Engineer: The target is a bacterial tautomerase, or possibly one domain of it: MPYLQLDVPTRYPVELKRQAALRFAALYARIMQTSIDRVTVGFRELGEGNLWSALGGEPEPAAILMCDVRSGRPPEQRAELAQALIDICVELLGLRSDRLVVEFTQHTGDEMYRAAGGWGPDWSKVEAETNTSV

The starting design is an 83-residue minibinder: HSLSLDEAREILEEIRDVLEENFGDDQEGKVIIQEVTELLDYIDDDSADEDVVDPIVRFLVKELVREFGGNDEVREIRDAVNQ

Here is the predicted structure of the unmutated complex.
């Protein structure tokens, strides 16, 4: 199932993170056409001095949002998701868009295992079309 | 001007009432209702921190206006928060 992990060089109050997780999950569900209750959101608060980017030639504090999703989702859909997630990181969490990157990893259904039901299914375009609620 | 917990509760309850009455079947309406409900639960815990609640309420009002700003009651909520 999808896993969204935000790595940050700071700390946030728990309730702020809970609200961010809710919005991330809602955006994922809408854009990726899946159920909100299938999204897991993690926060890795690495602390000051523990996450850097040298994109401007000098290292500066930075953040990374890792999105692990099933293989086959179109690049355009993933780009839309990335932009929406960045907006929330900026608006709610005060992160800088020029010091935040979204990286995708992809997996097949037999790379996600649960005690209830075992391996997950692969994603397909047909599934996305049939998961839309009426 | 930071919102007190009482002010935040009143705003959140009004957001939920407007959304349930006018946008309860809208997918974004349902999401904001869930966000509001979760924050109200936090406030009701008696250990809520106003410094945490205030920025979240302001964020939710921005999302509300972005999605439903054509509605008169939504604009009244925005105006009440902005004074």
């Amino acid at each position: 199932m999808p896993y969204l992990q935000l790595d940050v060089p700071t700390r946030y109050p728990v309730e702020l993170k809970r609200q961010a997780a809710l919005r991330f999950a809602a955006l994922y569900a809408r854009i990726m056409q899946t159920s909100i209750d299938r999204v897991t959101v993690g926060f890795r608060e690495l602390g000051e001095g523990n996450l850097w980017s040298a994109l401007g030639g000098e290292p500066e504090p930075a953040a990374i949002l890792m999105c692990d999703v099933r293989s086959g989702r179109p690049p355009e859909q993933r780009a839309e998701l990335a932009q929406a997630l960045i907006d929330i990181c900026v608006e709610l969490l005060g992160l800088r868009s020029d010091r935040l990157v979204v990286e995708f990893t992809q997996h097949t259904g037999d790379e996600m295992y649960r005690a209830a039901g075992g391996w997950g299914p692969d994603w397909s375009k047909v599934e996305a079309e049939t998961n839309t609620s009426v | 001007h930071s919102l007190s917990l009482d002010e935040a509760r009143e705003i959140l309850e009004e957001i939920r009432d407007v959304l349930e009455e006018n946008f309860g079947d809208d997918q974004e309406g349902k999401v904001i209702i869930q966000e509001v409900t979760e924050l109200l639960d936090y406030i009701d815990d008696d250990s809520a921190d106003e410094d945490v609640v205030d920025p979240i309420v302001r964020f939710l009002v921005k999302e509300l206006v972005r999605e439903f700003g054509g509605n008169d009651e939504v604009r009244e909520i925005r105006d009440a928060v902005n004074q």

Where do they meet?

Analyst: The structures and binding effects here all come from computation, not experiment. The site is mostly helical, with target L16, L22, I88 and L92 lying among the charged E15, R18, R23 and E91. Binder helix 2 offers E28 and E35 to target R23, and E38 to target R18, while its V31, Q34, L39 and Y42 add packing. Binder helix 3 sets V52, I56 and F59 against the target.

Engineer: What does S47→E, in a binder loop, do?

Analyst: Predicted affinity is essentially unchanged. Neither serine nor glutamate keeps a contact with the target, so the added charge has no evident partner. The starting design remains the running best.

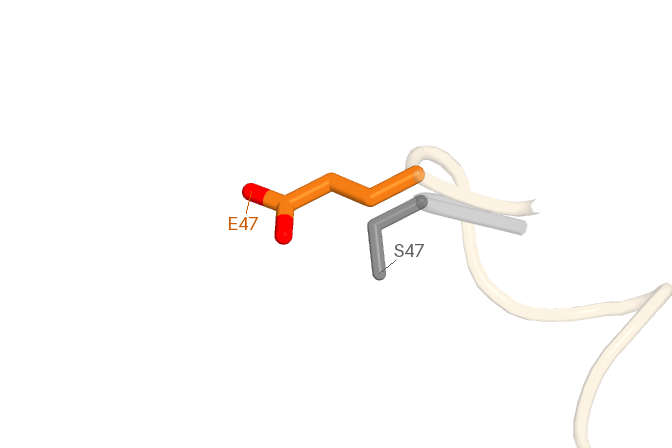
Binder S47→E, with the old side chain gray and the new one orange; target residues, blue in close-ups, are too distant to appear here. The close-ups each come from a single predicted structure, whose polar contacts are dashed; some don't hold up in repeat predictions, and the text doesn't count them.

Engineer: And Y42→Q, on helix 2?

Analyst: Predicted affinity decreases sharply. The tyrosine rests against target E15, whereas the variant cannot be placed reliably on the target. A flexible glutamine may be a poor replacement for the ring's broad packing surface.

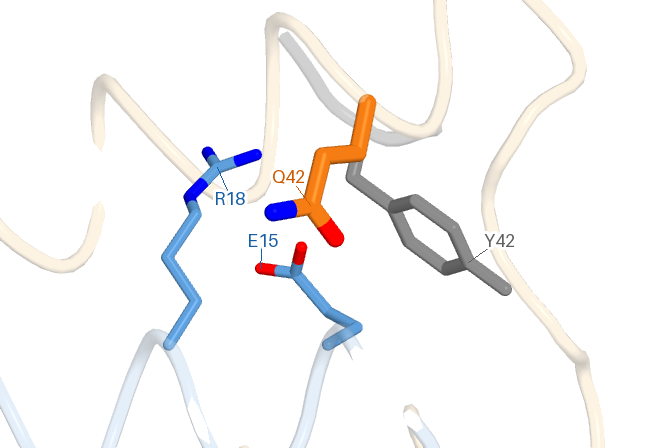
Binder Y42→Q, with target E15 and R18.

Engineer: How about F59→N, on helix 3?

Analyst: There is a large decrease in predicted affinity. The phenylalanine lies against target R23, I88, E91 and L92, and no dependable binding arrangement emerges with asparagine. A small polar amide probably cannot cover that partly hydrophobic patch.

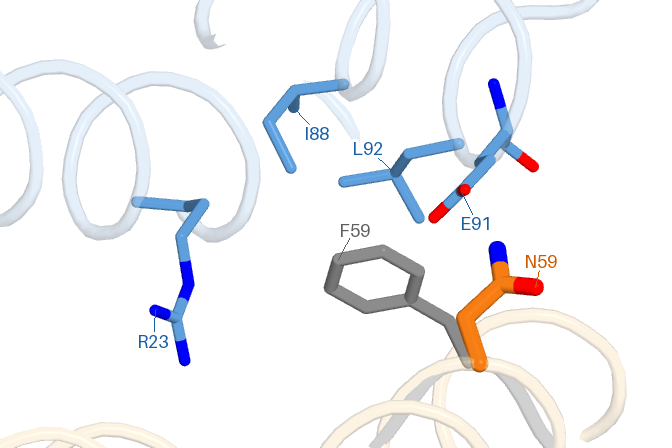
Binder F59→N, with target R23, I88, E91 and L92.

Engineer: What if helix 2 takes Q34→K and L39→A together?

Analyst: Predicted affinity decreases steeply. Binder Q34 normally meets target L22, and binder L39 meets target E15, but the variant's contacts are uncertain. One substitution adds charge and the other removes bulk, and this pairing cannot separate their effects.

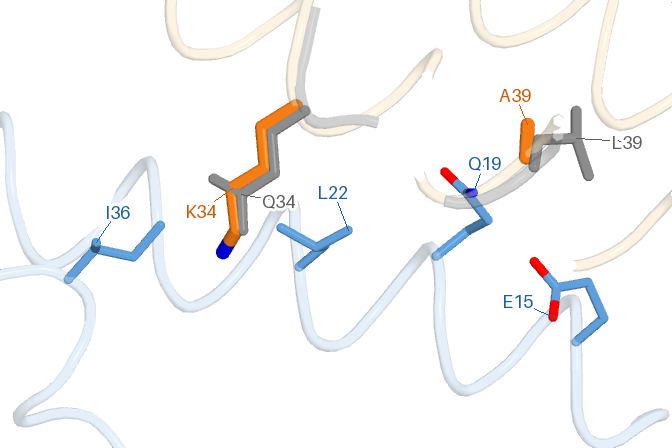
Binder Q34→K and L39→A, with target E15, Q19, L22 and I36.

Engineer: What about E38→W, on the same helix?

Analyst: Predicted affinity stays about level. Tryptophan keeps the packing against target R18 and L22 but gives up the salt bridge to R18. Either that bridge matters little or the larger surface compensates. The substitution is not kept.

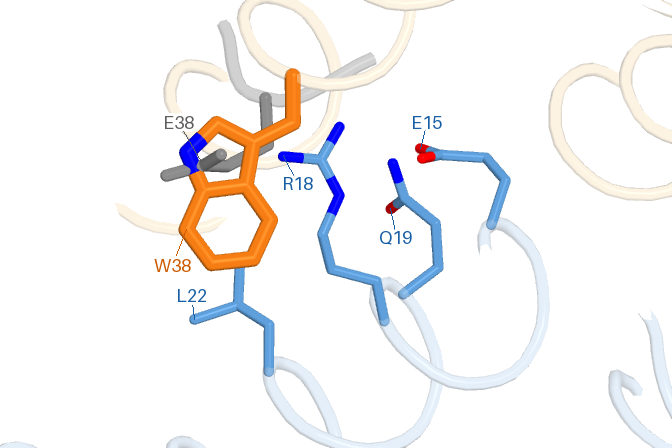
Binder E38→W, with target E15, R18, Q19 and L22.

Engineer: Suppose Q34→I, E38→Y and F59→L come together.

Analyst: Predicted affinity decreases greatly. The original side chains reach target L22, R18 and the patch around I88 and L92, while their replacements have no trustworthy placement. Leucine may cover that patch less well than phenylalanine, but any of the three substitutions could be responsible.

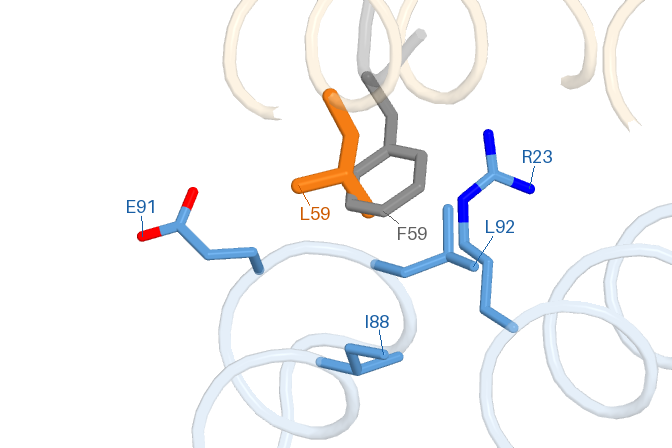
Binder F59→L, with target R23, I88, E91 and L92.

Engineer: And I56→V with F59→I, both on helix 3?

Analyst: That pair decreases predicted affinity. Binder I56 sits against target E15, L16 and Q19, about a helical turn from binder F59. The variant's position is unresolved, but both replacements are smaller and still hydrophobic, suggesting that size and shape count too.

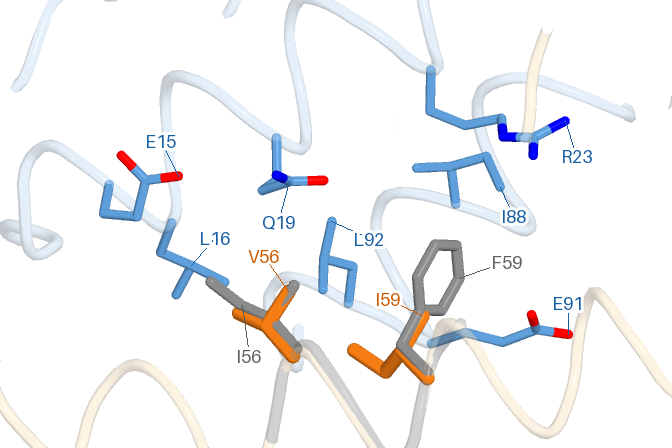
Binder I56→V and F59→I, with target E15, L16, Q19, R23, I88, E91 and L92.

Engineer: What comes of S4→T, in a loop, with E38→L?

Analyst: Predicted affinity increases, and this variant becomes the running best. Binder position 4 has no lasting target contact either way. L38 loses the salt bridge to target R18 and the contact with target L22, yet still leans on R18. Leucine may suit the arginine's hydrocarbon stem, and it favors helices, though its effect is not isolated.

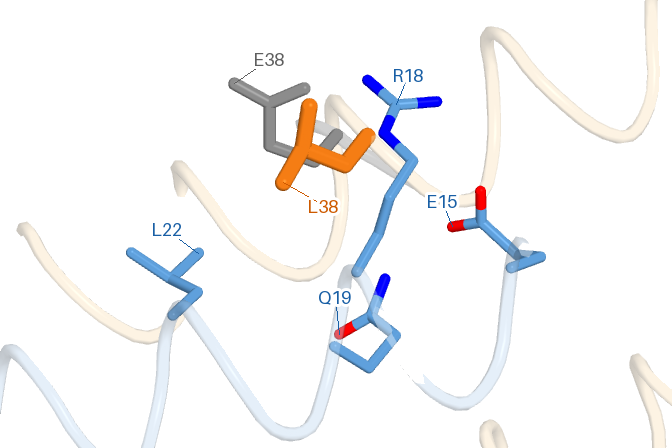
Binder E38→L, with target E15, R18, Q19 and L22.

Engineer: From there, what do Q27→R and L38→N on helix 2 do alongside F59→Y?

Analyst: They decrease predicted affinity substantially, leaving no reliable complex. In the running best, Q27 hydrogen-bonds to the backbone of target S133, L38 meets target R18, and F59 covers target I88, E91 and L92. Added polarity at the packing positions could be costly, as could disturbing the hydrogen bond.

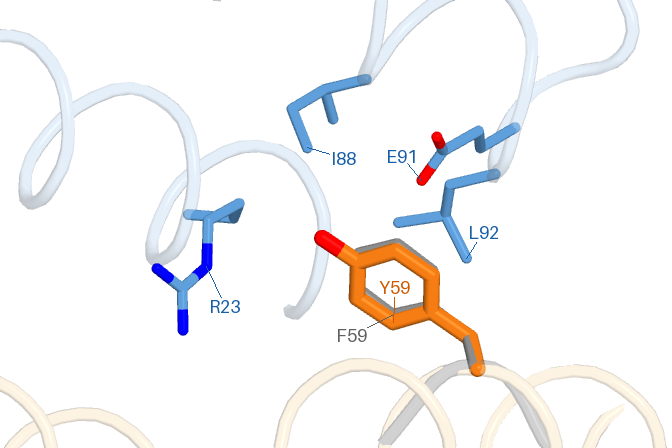
Binder F59→Y, with target R23, I88, E91 and L92.

Engineer: How does E35→L on helix 2 fare with F59→M and R66→F on helix 3?

Analyst: Predicted affinity decreases sharply, and the binding geometry is unclear. Binder E35 makes a backbone hydrogen bond with target Q19, touches target L22 and pairs with target R23, a salt bridge leucine cannot form. The variant also removes the F59 ring and changes R66, which only grazes target E91, so the cause may be shared.

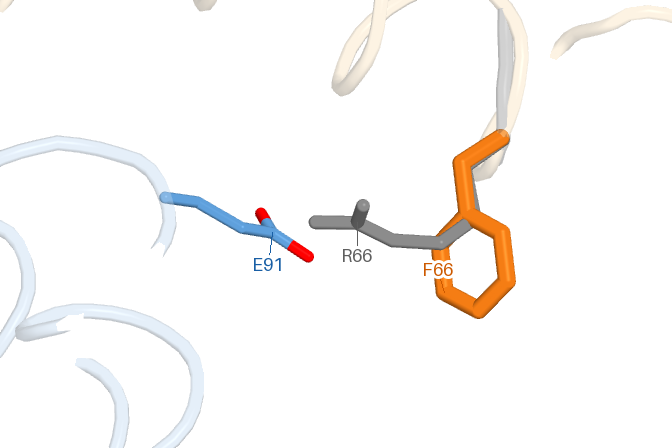
Binder R66→F, with target E91.

Engineer: What about E63→Q alone, on helix 3?

Analyst: It increases predicted affinity and joins the running best. The glutamate packs against target R23 and forms a salt bridge with it, whereas glutamine hydrogen-bonds to target E91. In the starting design, binder E63 lies close to that negatively charged E91, so a neutral amide plausibly replaces repulsion with a favorable contact.

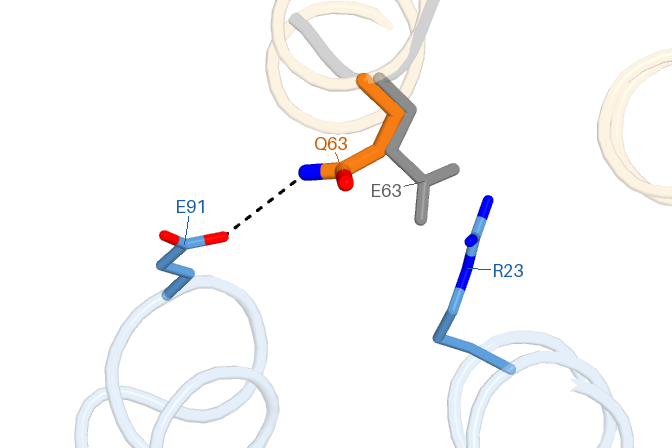
Binder E63→Q, with target R23 and E91.

Engineer: And E35→R, L39→F and Y42→F, all on helix 2?

Analyst: The decrease in predicted affinity is large, with no well-defined complex. Arginine puts a positive charge where binder E35 pairs with the positive target R23, which may cause repulsion. Binder L39 and Y42 both adjoin target E15, so added bulk or the missing hydroxyl could also contribute.

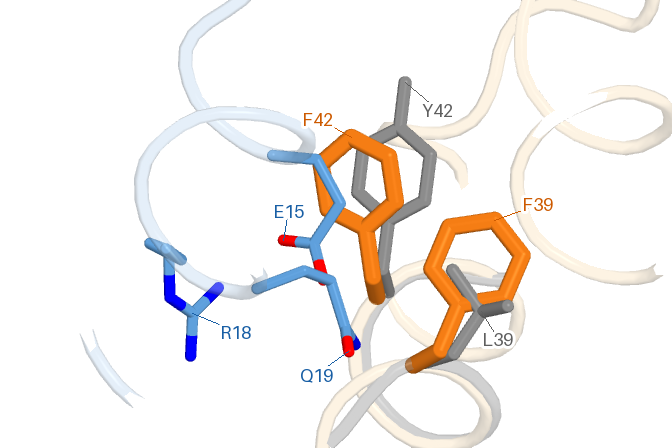
Binder L39→F and Y42→F, with target E15, R18 and Q19.

Engineer: What does L39→A do by itself?

Analyst: Predicted affinity increases, so A39 is carried forward. Leucine presses against target E15, while alanine only brushes target E15 and Q19. The contacts don't readily explain the gain, though less hydrophobic bulk beside a carboxylate may help. This casts suspicion on Q34→K in the earlier pair, although the surrounding binder sequence now differs.

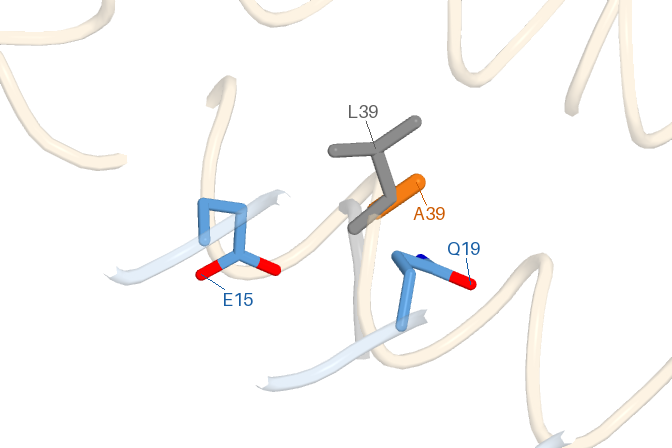
Binder L39→A, with target E15 and Q19.

Engineer: How about E20→R and N22→H, on binder helix 1?

Analyst: Predicted affinity hardly moves. Neither position engages the target consistently, before or after, and the running best stays as it is.

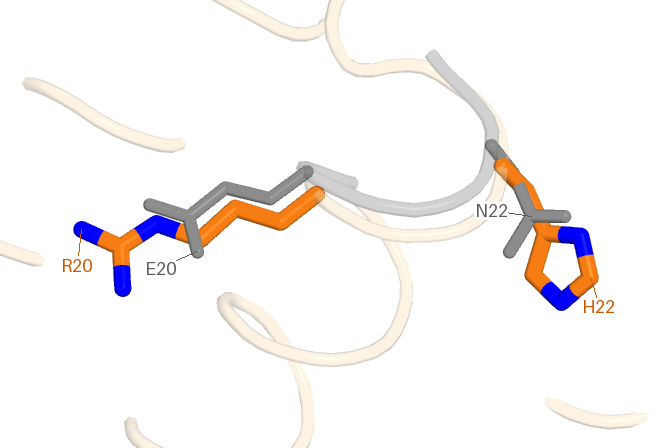
Binder E20→R and N22→H, with no target residue near enough to show.

Engineer: What happens with F59→M and Q63→M?

Analyst: Predicted affinity decreases greatly. The variant gives up both the ring against target R23, I88, E91 and L92 and the amide that hydrogen-bonds to E91. Where the methionines settle is uncertain, and either loss could matter.

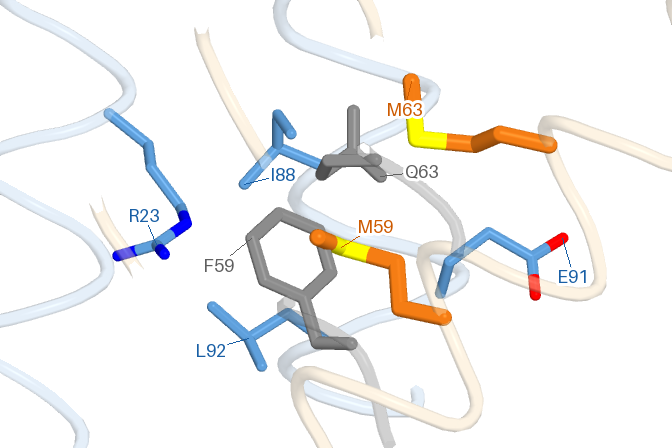
Binder F59→M and Q63→M, with target R23, I88, E91 and L92.

Engineer: And K62→L, on helix 3?

Analyst: A steep decrease in predicted affinity follows. The lysine makes only glancing contact with target E91, yet the variant has no convincing placement. Losing a positive charge near that glutamate might matter, but so slight a contact does not explain so large an effect.

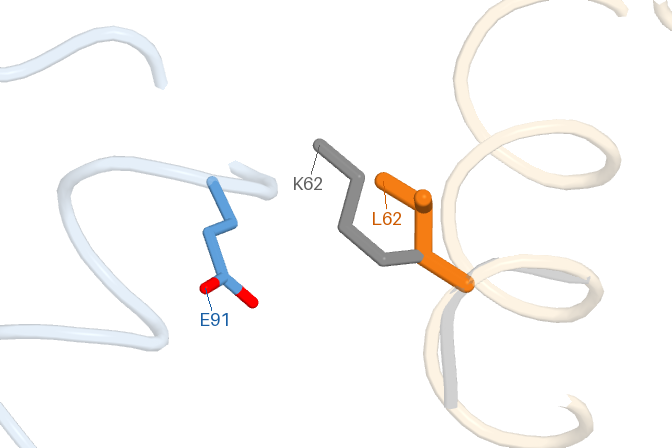
Binder K62→L, with target E91.

Engineer: What if K62→L comes with V18→T on binder helix 1 and P55→I on helix 3?

Analyst: Predicted affinity increases, and all three enter the running best. Binder P55 only skims target L92, whereas I55 nestles against target L16. Binder L62 now rests on target E91, and binder position 18 has no persistent contact either way. Replacing proline may steady the helix while adding hydrophobic packing. That is an inference, since P55→I is not separated from V18→T, and L62 may be merely tolerated.

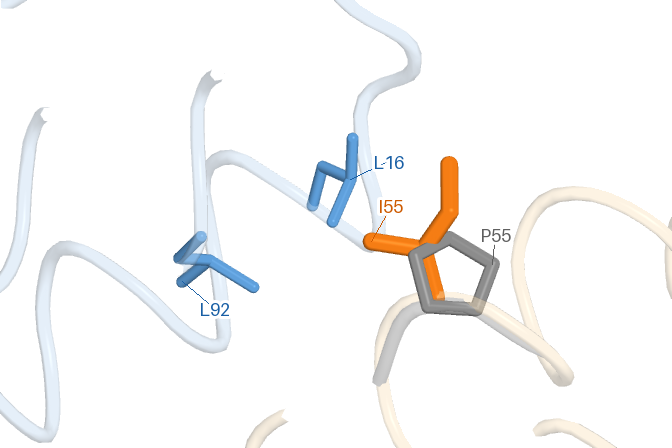
Binder P55→I, with target L16 and L92.

Engineer: What does A80→T do, on helix 4?

Analyst: It leaves predicted affinity about the same. Neither residue holds a contact with the target, and the alanine stays.

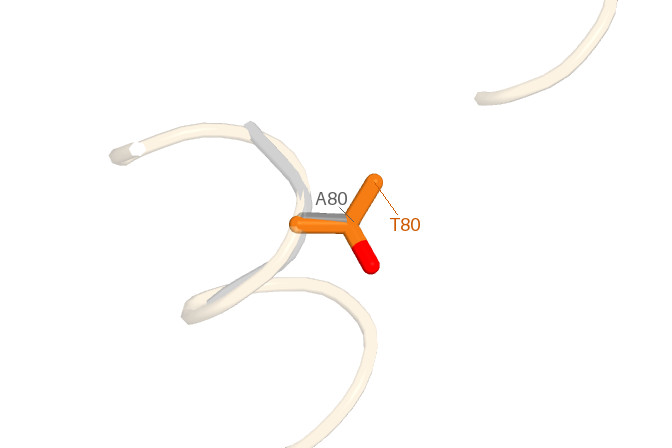
Binder A80→T, with no target residue near enough to show.

Engineer: And E35→R with R66→L?

Analyst: Predicted affinity decreases sharply. In the running best, binder E35 forms a salt bridge with target R23, and binder R66 forms one with target E91. The variant's arrangement is unreliable, but reversing one charge and removing the other probably breaks both pairs. Their separate costs are unknown.

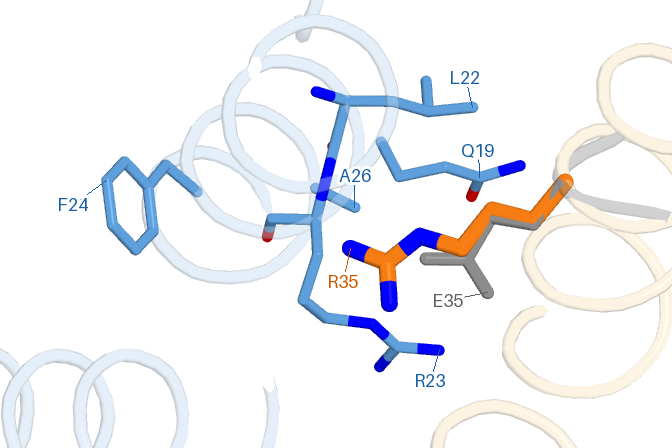
Binder E35→R, with target Q19, L22, R23, F24 and A26.

Engineer: Which design is best overall?

Analyst: It carries S4→T, V18→T, E38→L, L39→A, P55→I, K62→L and E63→Q. Its interface is confidently modelled, and its predicted affinity is far above that of the start. Its sequence is: HSLTLDEAREILEEIRDTLEENFGDDQEGKVIIQEVTLALDYIDDDSADEDVVDIIVRFLVLQLVREFGGNDEVREIRDAVNQ

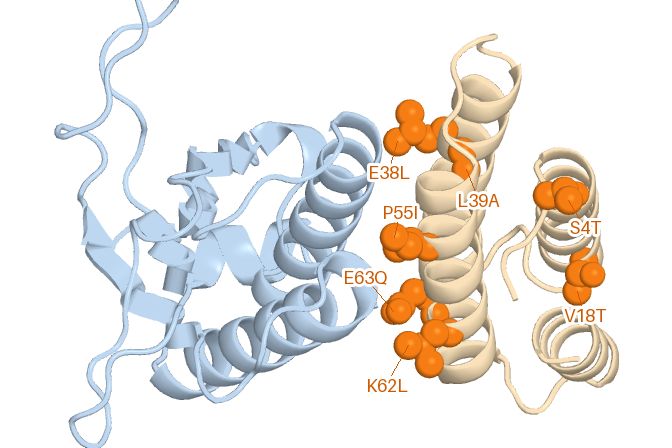
The final complex, with the target pale blue, the binder pale orange and side chains that differ from the start as orange spheres.

Engineer: So what does this target want from a binder?

Analyst: The predictions favor a hydrophobic face on helix 3. Binder F59 covers target R23, I88, E91 and L92, while binder V52, I55 and I56 gather around target L16. Every variant replacing F59 has lower predicted affinity, although only asparagine is tried alone.

Around that face, they favor complementary polar groups: acidic binder E28 and E35 for target R23, and the neutral amide Q63 and basic R66 for target E91. On helix 2, they favor tyrosine over glutamine at 42 and a small alanine at 39, both beside target E15. Binder position 38 can do without its salt bridge, with leucine lying against target R18 and Q19 in the best design.

They argue against small or polar replacements for F59 and against K62→L alone. Less certainly, because the evidence comes from combined substitutions, they disfavor positive charge at binder positions 34 and 35. Substitutions confined to positions away from the interface make little predicted difference.